Ranking variants of a minibinder against an OB domain-containing protein

The target, an OB domain-containing protein from the 50 kb inversion clade: MILLKDIAPAAENNIETKFILLDKGRVIVEGQHKTCLALVADETASVHFQLWGDECDAFEAGDMIDLTNGIFSKQRNNLVLRAGKRGKIMKIGEFTMSFVETPNMSEIHWVPDPTNSKKYIQGHVISTHSRLFPPIP

The starting binder, 84 residues long: STGIEREKERQKRQILRELAILKEKFEKIKDYLSEERVKEFRQWLRLLRRAAEGKILERANTALSVLKRMLKKFQRIAKAKKAQ

A model of the two together, with the target as the first chain:
Amino acid sequence: MILLKDIAPAAENNIETKFILLDKGRVIVEGQHKTCLALVADETASVHFQLWGDECDAFEAGDMIDLTNGIFSKQRNNLVLRAGKRGKIMKIGEFTMSFVETPNMSEIHWVPDPTNSKKYIQGHVISTHSRLFPPIP
Amino acid sequence: STGIEREKERQKRQILRELAILKEKFEKIKDYLSEERVKEFRQWLRLLRRAAEGKILERANTALSVLKRMLKKFQRIAKAKKAQ
Repeated sequence: MILLKDIAPAAENNIETKFILLDKGRVIVEGQHKTCLALVADETASVHFQLWGDECDAFEAGDMIDLTNGIFSKQRNNLVLRAGKRGKIMKIGEFTMSFVETPNMSEIHWVPDPTNSKKYIQGHVISTHSRLFPPIP
Repeated sequence: STGIEREKERQKRQILRELAILKEKFEKIKDYLSEERVKEFRQWLRLLRRAAEGKILERANTALSVLKRMLKKFQRIAKAKKAQ
């Protein structure tokens, strides 16, 4: 089980984590494909989560969600967490999870590790808050 | 201000009125709730207030919906505790 503050991007990874859904964006339908970005969080960080297909309708704000075989990677210029091919998301409860909205892991510029080109390290922070789901000061 | 901005301001005021009603109802039952339940409710209230004040209305309406669901759940908990 990994905390959101500790995730790092990779083309393939196997993230197991839990979070609460804070908000969903608009559902986008392109042909037969349905997608929706969501803001999710745990006690340590927030991140943008990519929902696909039936997932877009299965969850609402306040739901606590368990993710298995998650992948944190760039999709269409957005760094998002998602269920991988073998991955699953499941509602495990409601409301009873503390959360923070900062840092948002999707708003970090990740750069190749200069000592290992197969790894990424955190570069500069683009924004401390989600630019897609901003809380207001 | 534009017509769009005036509509956002009207929606902000309505949301803040609903926030005040939620707070009043919560205050009536909070003494029957655990400290953790009170903390959880207050966390979402802060989010609602910040979103409404900034006129981020989609997020404000989402937080408002969550708070209404939480309040219904917590009212049932409080009723059960009063019956003991």

The site spans strands and loops of the target. It offers a hydrophobic surface around Leu22, Phe95 and Phe99, acidic side chains including Asp23 and Glu101, and a proline-rich tail from Phe133 to Pro137. The binder meets it with helix 2, helix 3 and the loop between them.

Nothing here has been assayed: every structure and every effect on binding is a model's prediction. Each variant is made from the baseline, meaning the best design so far, and compared with it.

1. Q: Assuming the Arg59→Val variant were built, would it beat the starting design at binding the target?

A: Probably not; it is predicted to fall far short. Arg59, on binder helix 3, forms salt bridges with target Asp23 and Glu101 and hydrogen-bonds to the backbone of target Phe133. Valine is short and uncharged, so its side chain can do none of this. The variant has no reliable modelled position on the target, which leaves that explanation an inference.

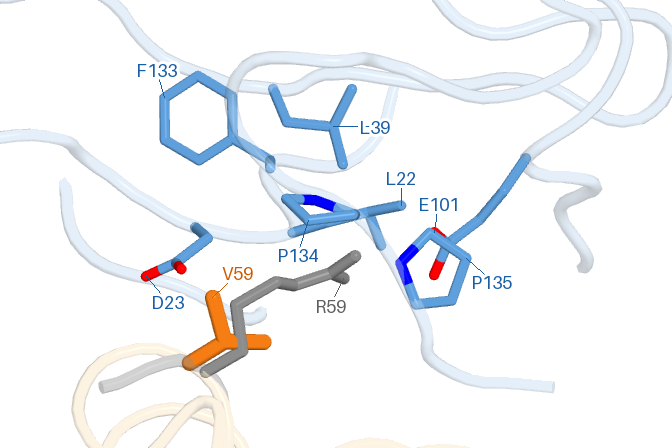
Arg59→Val laid onto the earlier pose, with the old side chain gray, the new one orange, and target residues including Asp23, Glu101 and Phe133 blue. Throughout, dashed lines are the polar contacts of just the one model drawn; the discussion ignores those that don't recur across predictions.

2. Q: Should Arg59→Trp and Arg69→Tyr go into an affinity-maturation round together?

A: No; the pair is predicted to undermine binding severely. Both swaps replace a positive charge on helix 3 with an aromatic ring. Besides the Arg59 links, the binder gives up Arg69's salt bridges to target Glu60, Asp63 and Glu94. No dependable pose emerges, and the blame cannot be divided between the swaps.

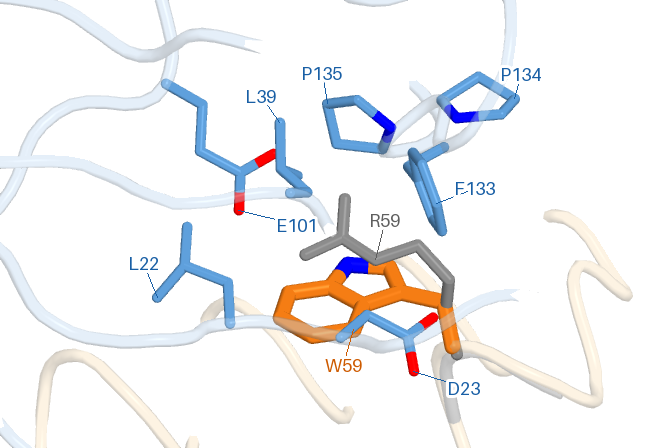
Arg59→Trp laid onto the earlier pose, near target Asp23, Glu101 and Phe133.

3. Q: Does Glu58→Lys do anything to binding at all?

A: Yes, it strengthens predicted binding. Glu58, on helix 3, only grazes target Asp23 and Lys24, whereas lysine forms a salt bridge with the first and a hydrogen bond to the backbone of the second. Turning a like charge into an opposite one plausibly explains the gain. Binder Glu40, Gln43 and Ile56 also pick up contacts, and Lys58 joins the baseline.

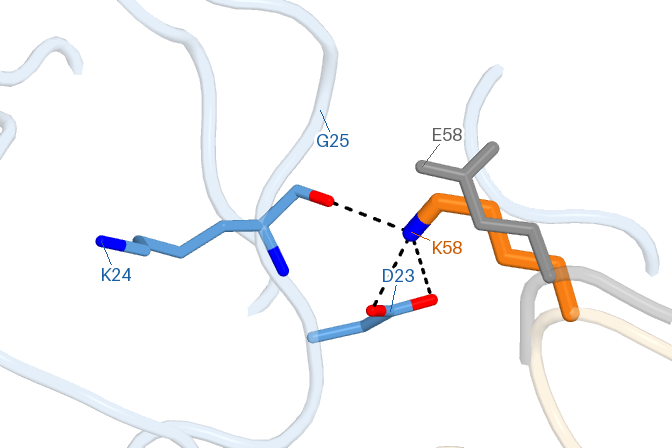
Glu58→Lys beside target Asp23, Lys24 and Gly25.

4. Q: What happens to binding in the Lys23→Arg variant?

A: It is predicted to stay put. Binder position 23 lies on helix 1, where neither side chain keeps a lasting contact with the target. The swap also preserves the charge, so there is little for the target to sense. The baseline keeps its lysine.

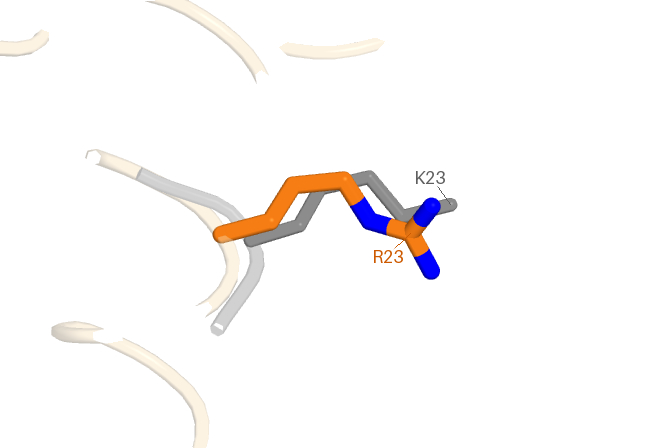
Lys23→Arg on the binder, with no target residue near enough to draw.

5. Q: Is Leu47→Tyr with Arg50→Met a gain-of-affinity combination?

A: No, predicted affinity drops sharply. On helix 2, Tyr47 keeps leucine's contacts with target Phe99 and Ile136 and adds a hydrogen bond to target Glu101. Met50 rests against target Ile136 as arginine does. Elsewhere, binder Ala51 and Arg59 gain contacts while Glu40 leaves target Met97. These changes do not explain so large a loss, and neither swap is kept.

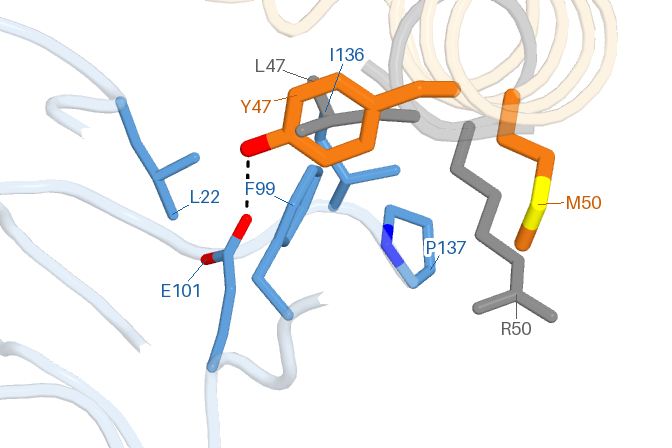
Leu47→Tyr and Arg50→Met with target Phe99, Glu101 and Ile136.

6. Q: If the Thr62→Tyr variant were built, would it bind better than the baseline?

A: Probably not; it is expected to do much worse. Thr62, on binder helix 3, sits against target Asp23 and hydrogen-bonds to it. With tyrosine, the binder cannot be placed with confidence. Both side chains carry a hydroxyl, but tyrosine holds it beyond a large ring that may not fit here.

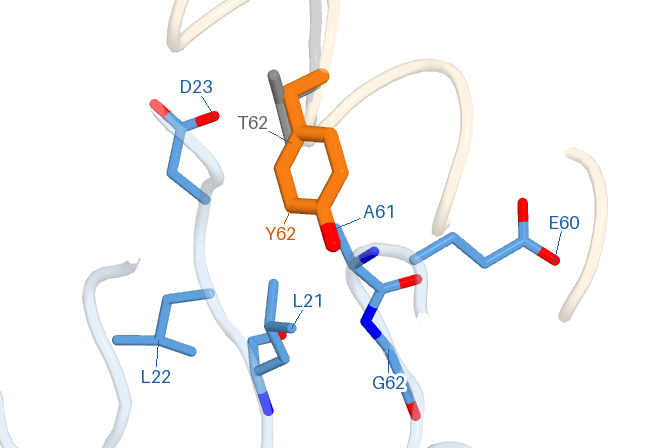
Thr62→Tyr laid onto the earlier pose, near target Leu22, Asp23 and Ala61.

7. Q: Does Lys58→Met belong in an affinity-maturation round?

A: No; it undermines modelled binding. Methionine is long like lysine but lacks the charged tip, so the salt bridge to target Asp23 and the hydrogen bond to the target's Lys24 backbone disappear. Binder Gln43 and Ile56 lose contacts too. With both glutamate and methionine ranking below lysine, the positive group itself appears useful.

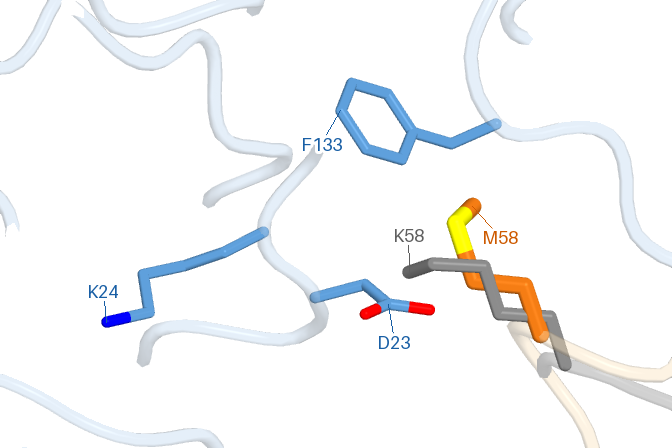
Lys58→Met with target Asp23, Lys24 and Phe133.

8. Q: Does Met70→Leu have any effect on binding?

A: Yes, it is predicted to weaken it. Both side chains reach from helix 3 to target Phe95. Further away, binder Trp44 gains a contact with target Gly62, but Glu40 loses its links to target Met97 and Ser98, and Arg59 its hydrogen bond to target Pro134. Branched leucine may seat the binder a little differently from flexible methionine, which stays.

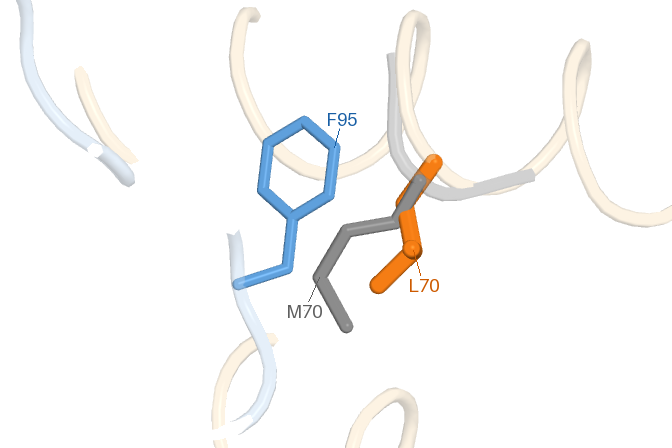
Met70→Leu beside target Phe95.

9. Q: What happens to binding with Ile56→Val?

A: It is expected to hold about level. Ile56, in the binder's loop, leans on target Pro134, while valine, one carbon smaller, just brushes Pro134 and Pro135. That particular contact seems to contribute little. The baseline retains isoleucine.

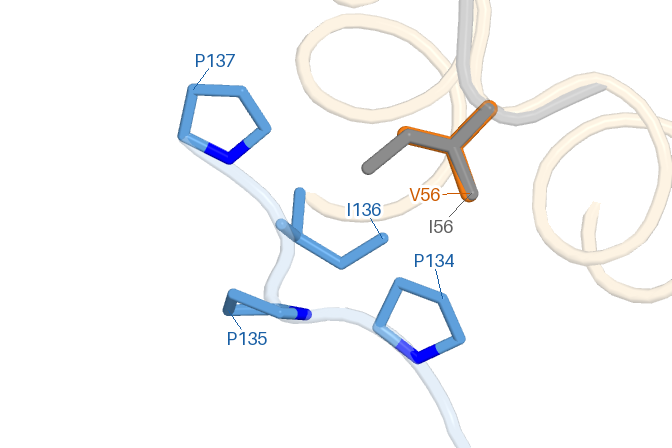
Ile56→Val alongside target Pro134, Pro135, Ile136 and Pro137.

10. Q: Is Thr62→Arg a gain-of-affinity swap?

A: No, it greatly reduces computed affinity. Arginine trades threonine's hydrogen bond to target Asp23 for a salt bridge and also reaches the backbone of target Lys24. Meanwhile, binder Arg59 loses its hydrogen bond to target Pro134. The new contacts look attractive, but this result and the tyrosine one suggest that the position has little room for a large side chain.

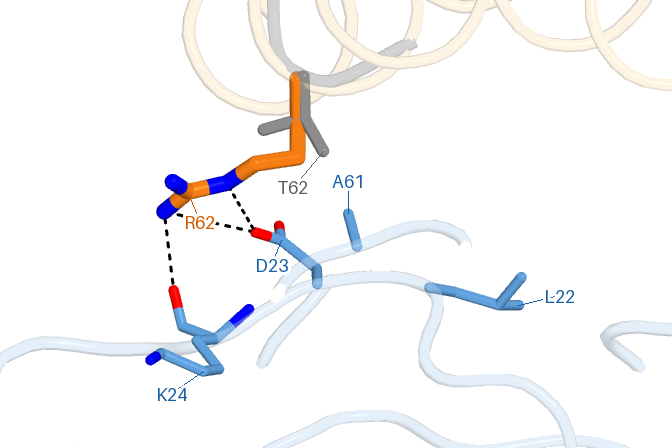
Thr62→Arg with target Leu22, Asp23, Lys24 and Ala61.

11. Q: Assuming Leu47→Phe were built, would it outdo the baseline?

A: Probably not; its predicted binding falls short. The ring keeps leucine's contacts with target Phe99 and Ile136 and also presses on target Glu101. Binder Ala51 gains a contact, but Gln43 loses a hydrogen bond to the target's Phe99 backbone and Ile56 leaves target Pro134. Extra bulk may disturb the neighbors, which would also fit the earlier variant containing Tyr47.

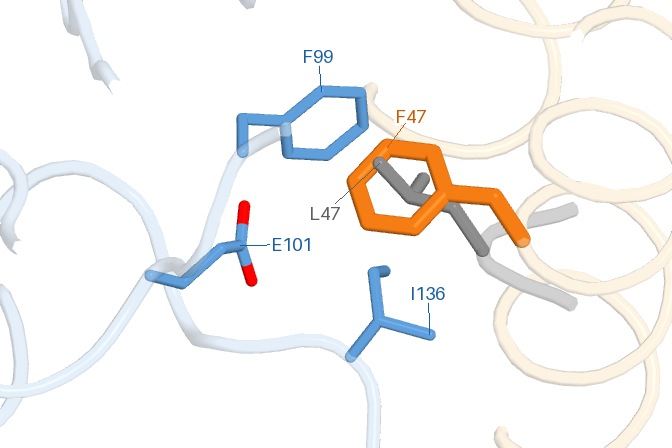
Leu47→Phe with target Phe99, Glu101 and Ile136.

12. Q: Should Arg59→Lys go into an affinity-maturation round?

A: No; binding is predicted to suffer badly. Lysine keeps the links to target Glu101 and Pro134 but lets go of target Asp23 and Ile136. Binder Thr62 also loses its hydrogen bond to Asp23, and a new salt bridge from binder Arg50 to Glu101 does not make up the difference. Charge alone seems insufficient: arginine's broad, flat tip can engage more partners at once.

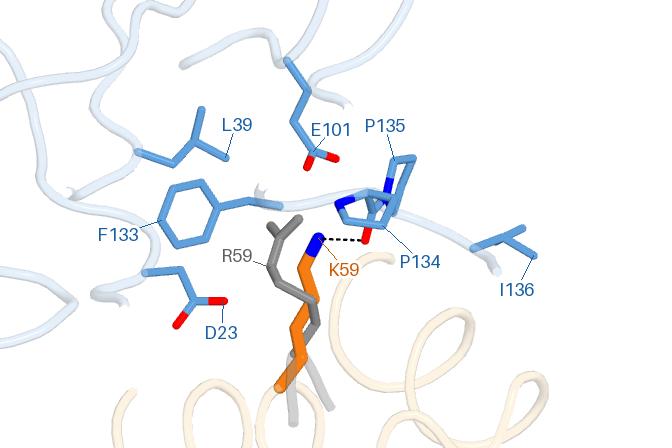
Arg59→Lys among target Asp23, Glu101, Pro134 and Ile136.

13. Q: Does Thr62→Lys change binding at all?

A: Yes, it weakens modelled binding a great deal. In place of threonine's contacts, Lys62 forms a salt bridge with target Asp23 and a hydrogen bond to the target's Lys24 backbone. Binder Lys58 loses its own bridge to Asp23, so the pairing is merely transferred. Size remains the likeliest link among the tyrosine, arginine and lysine results.

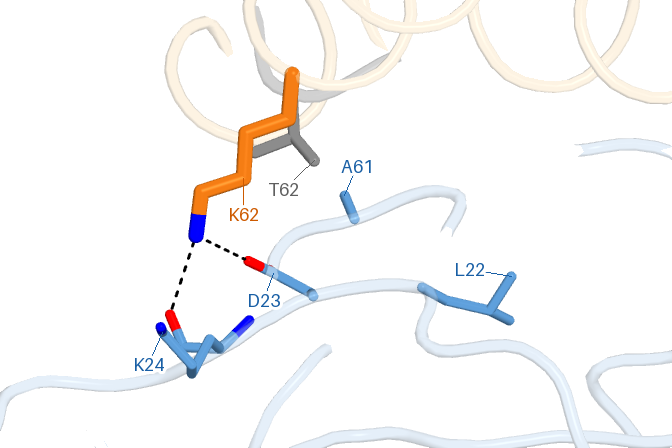
Thr62→Lys near target Leu22, Asp23 and Lys24.

14. Q: What happens to binding when Ala51→Leu is combined with Arg69→Gly?

A: It is predicted to go up. On helix 2, Ala51 hardly reaches target Ile136, whereas leucine settles against target Pro135. On helix 3, glycine gives up Arg69's salt bridges to target Glu60, Asp63 and Glu94, but also removes a positive charge near target Lys91. Binder Arg59 gains contacts with target Phe133, while Glu40, Leu47 and Ile56 lose some of theirs. Better packing on the tail or less repulsion could be responsible, but neither swap is tested alone. Both enter the baseline.

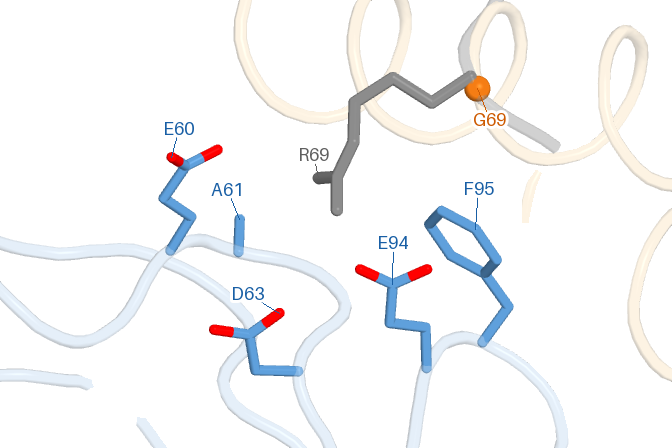
Arg69→Gly with target Glu60, Asp63, Glu94 and Phe95.

15. Q: Do Gly54→Phe and Lys73→Tyr together bring a gain of affinity?

A: No, computed affinity is far lower. Gly54, at the end of helix 2, lightly touches target Pro137, and Lys73, on helix 3, lies against target Phe95. The variant yields no trustworthy pose. Either ring might crowd the interface, or the binder's turn might need glycine's flexibility, but these are guesses.

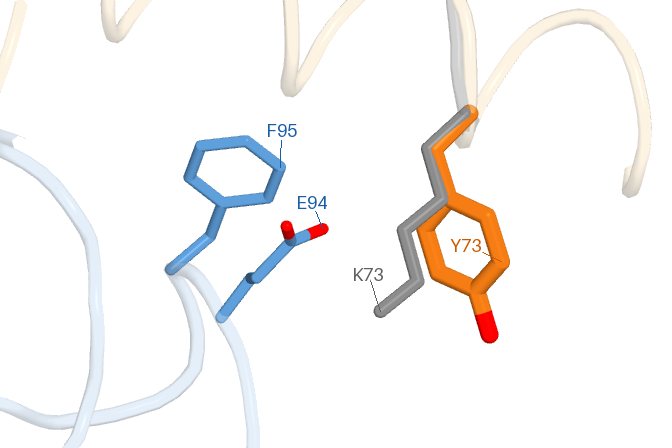
Lys73→Tyr laid onto the earlier pose, beside target Glu94 and Phe95.

16. Q: If the Glu40→Ala variant were built, would it beat the baseline?

A: Most likely, yes, according to the prediction. Alanine, on helix 2, touches target Thr96 as glutamate does. The gains come nearby: binder Glu36 now meets Thr96 too, and binder Trp44 adds a contact with target Ile20 and a hydrogen bond to the target's Phe95 backbone. A small, helix-friendly residue may let this helix sit more snugly. Ala40 is carried forward.

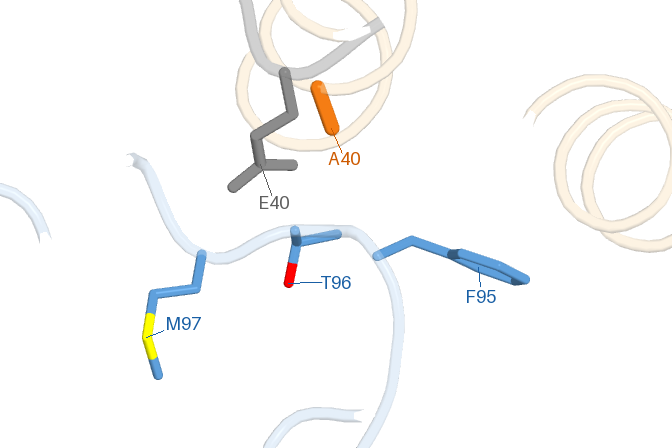
Glu40→Ala next to target Phe95, Thr96 and Met97.

17. Q: Should Gly54→Arg and Arg76→Glu go into an affinity-maturation round?

A: No; together they are expected to cost a lot of binding. Where Gly54 skims target Pro137, Arg54 forms a salt bridge with target Asp23, and the binder adopts a different pose. Position 76, on helix 3, has no stable target contact either way. Arg54 may draw the binder into a poorer arrangement, although its effect is not isolated.

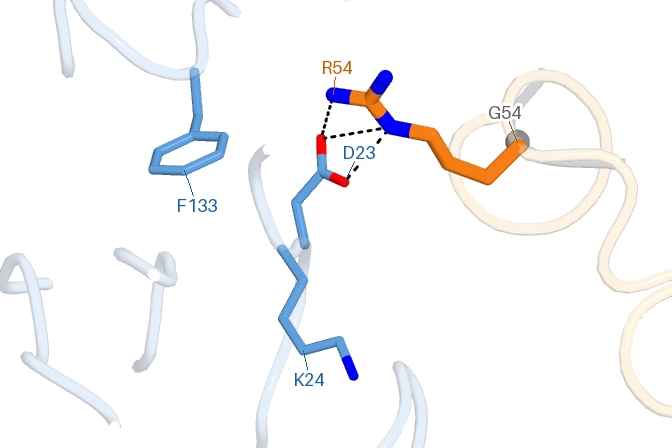
Gly54→Arg with the old binder laid onto the new pose, near target Asp23, Lys24 and Phe133.

18. Q: Does Gln43→Glu do anything to binding?

A: Not really; it is predicted to be neutral. Gln43, on helix 2, hydrogen-bonds to the backbone of target Met97 and Phe99 and touches target Ser98 and Phe99. Glutamate keeps only the Phe99 interactions, and binder Trp44 loses its hydrogen bond to target Phe95. The lost links appear dispensable, but without a gain the baseline keeps glutamine.

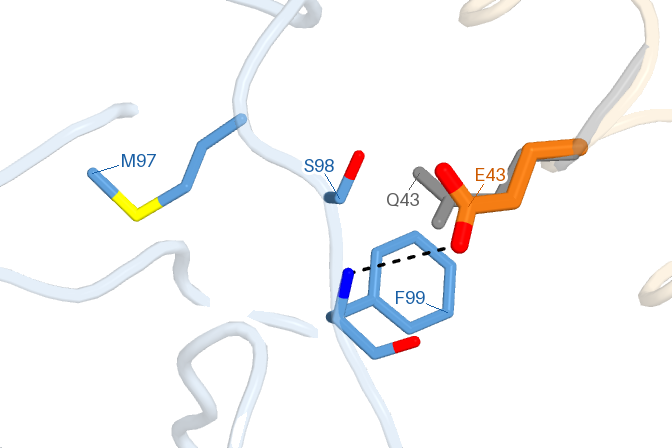
Gln43→Glu beside target Met97, Ser98 and Phe99.

19. Q: What happens to binding when Ile56→Val is made on the present baseline?

A: It is predicted to stay about the same. Ile56 now rests on target Ile136 and Pro137, and valine keeps only the Ile136 contact. The loop thus seems to tolerate this trimming in both backgrounds. Isoleucine remains.

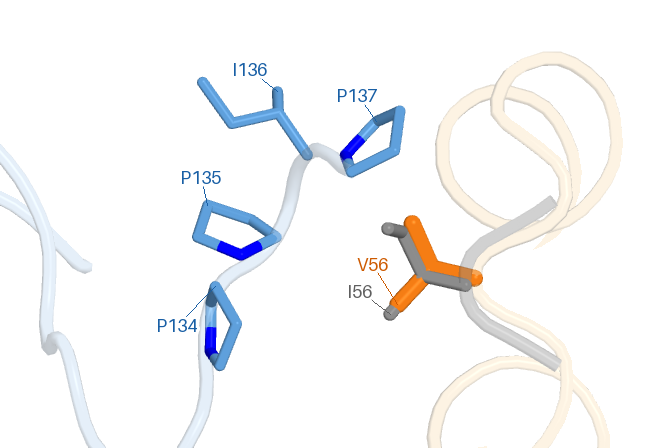
Ile56→Val with target residues Pro134 through Pro137.

The best design overall is variant 16, which carries Glu40→Ala, Ala51→Leu, Glu58→Lys and Arg69→Gly. Its interface is modelled with confidence, and it is predicted to bind far better than the start.

Its sequence: STGIEREKERQKRQILRELAILKEKFEKIKDYLSEERVKAFRQWLRLLRRLAEGKILKRANTALSVLKGMLKKFQRIAKAKKAQ

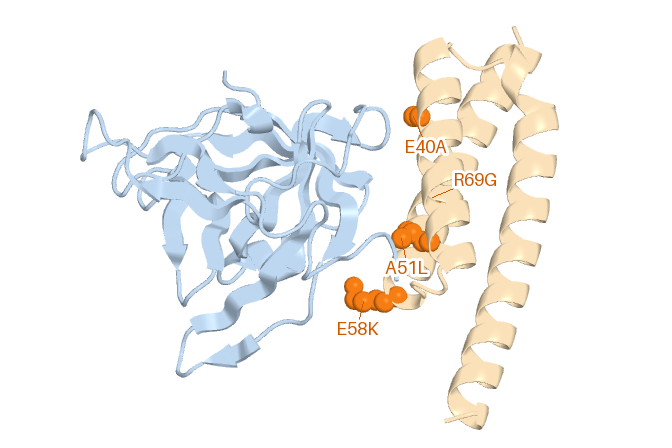
The whole final complex, with the target pale blue, the binder pale orange, and side chains that differ from the start as orange spheres.

So what does this target want from a binder? Around its Asp23 and Glu101, the predictions favor a specific trio on helix 3. Binder Lys58 pairs with target Asp23, and the small, polar Thr62 hydrogen-bonds to that same residue. Binder Arg59, in the final design, links target Glu101 and Phe133, and even lysine is a poor substitute for it.

On the hydrophobic surface, the favored design sets binder Trp44 against target Ile20, Leu22 and Phe99, and binder Leu47 against Phe99. Binder Val66, Met70 and Lys73 gather around target Phe95. Trp44 and Val66 are never varied, so their importance is inferred from contacts alone. The predictions also prefer alanine to glutamate at binder position 40, and favor Leu51, on target Pro135, in combination with Gly69. Binder positions 43 and 56 accept the similarly shaped replacements tried.

The predictions argue against replacing binder Arg59, enlarging Thr62, removing the positive charge at 58, or placing an aromatic ring at 47 or leucine at 70. Large residues at 54 are suspect too, though they appear only in paired swaps. An added salt bridge is not enough reason to keep a swap here, since several variants gain one and are still predicted to bind far worse.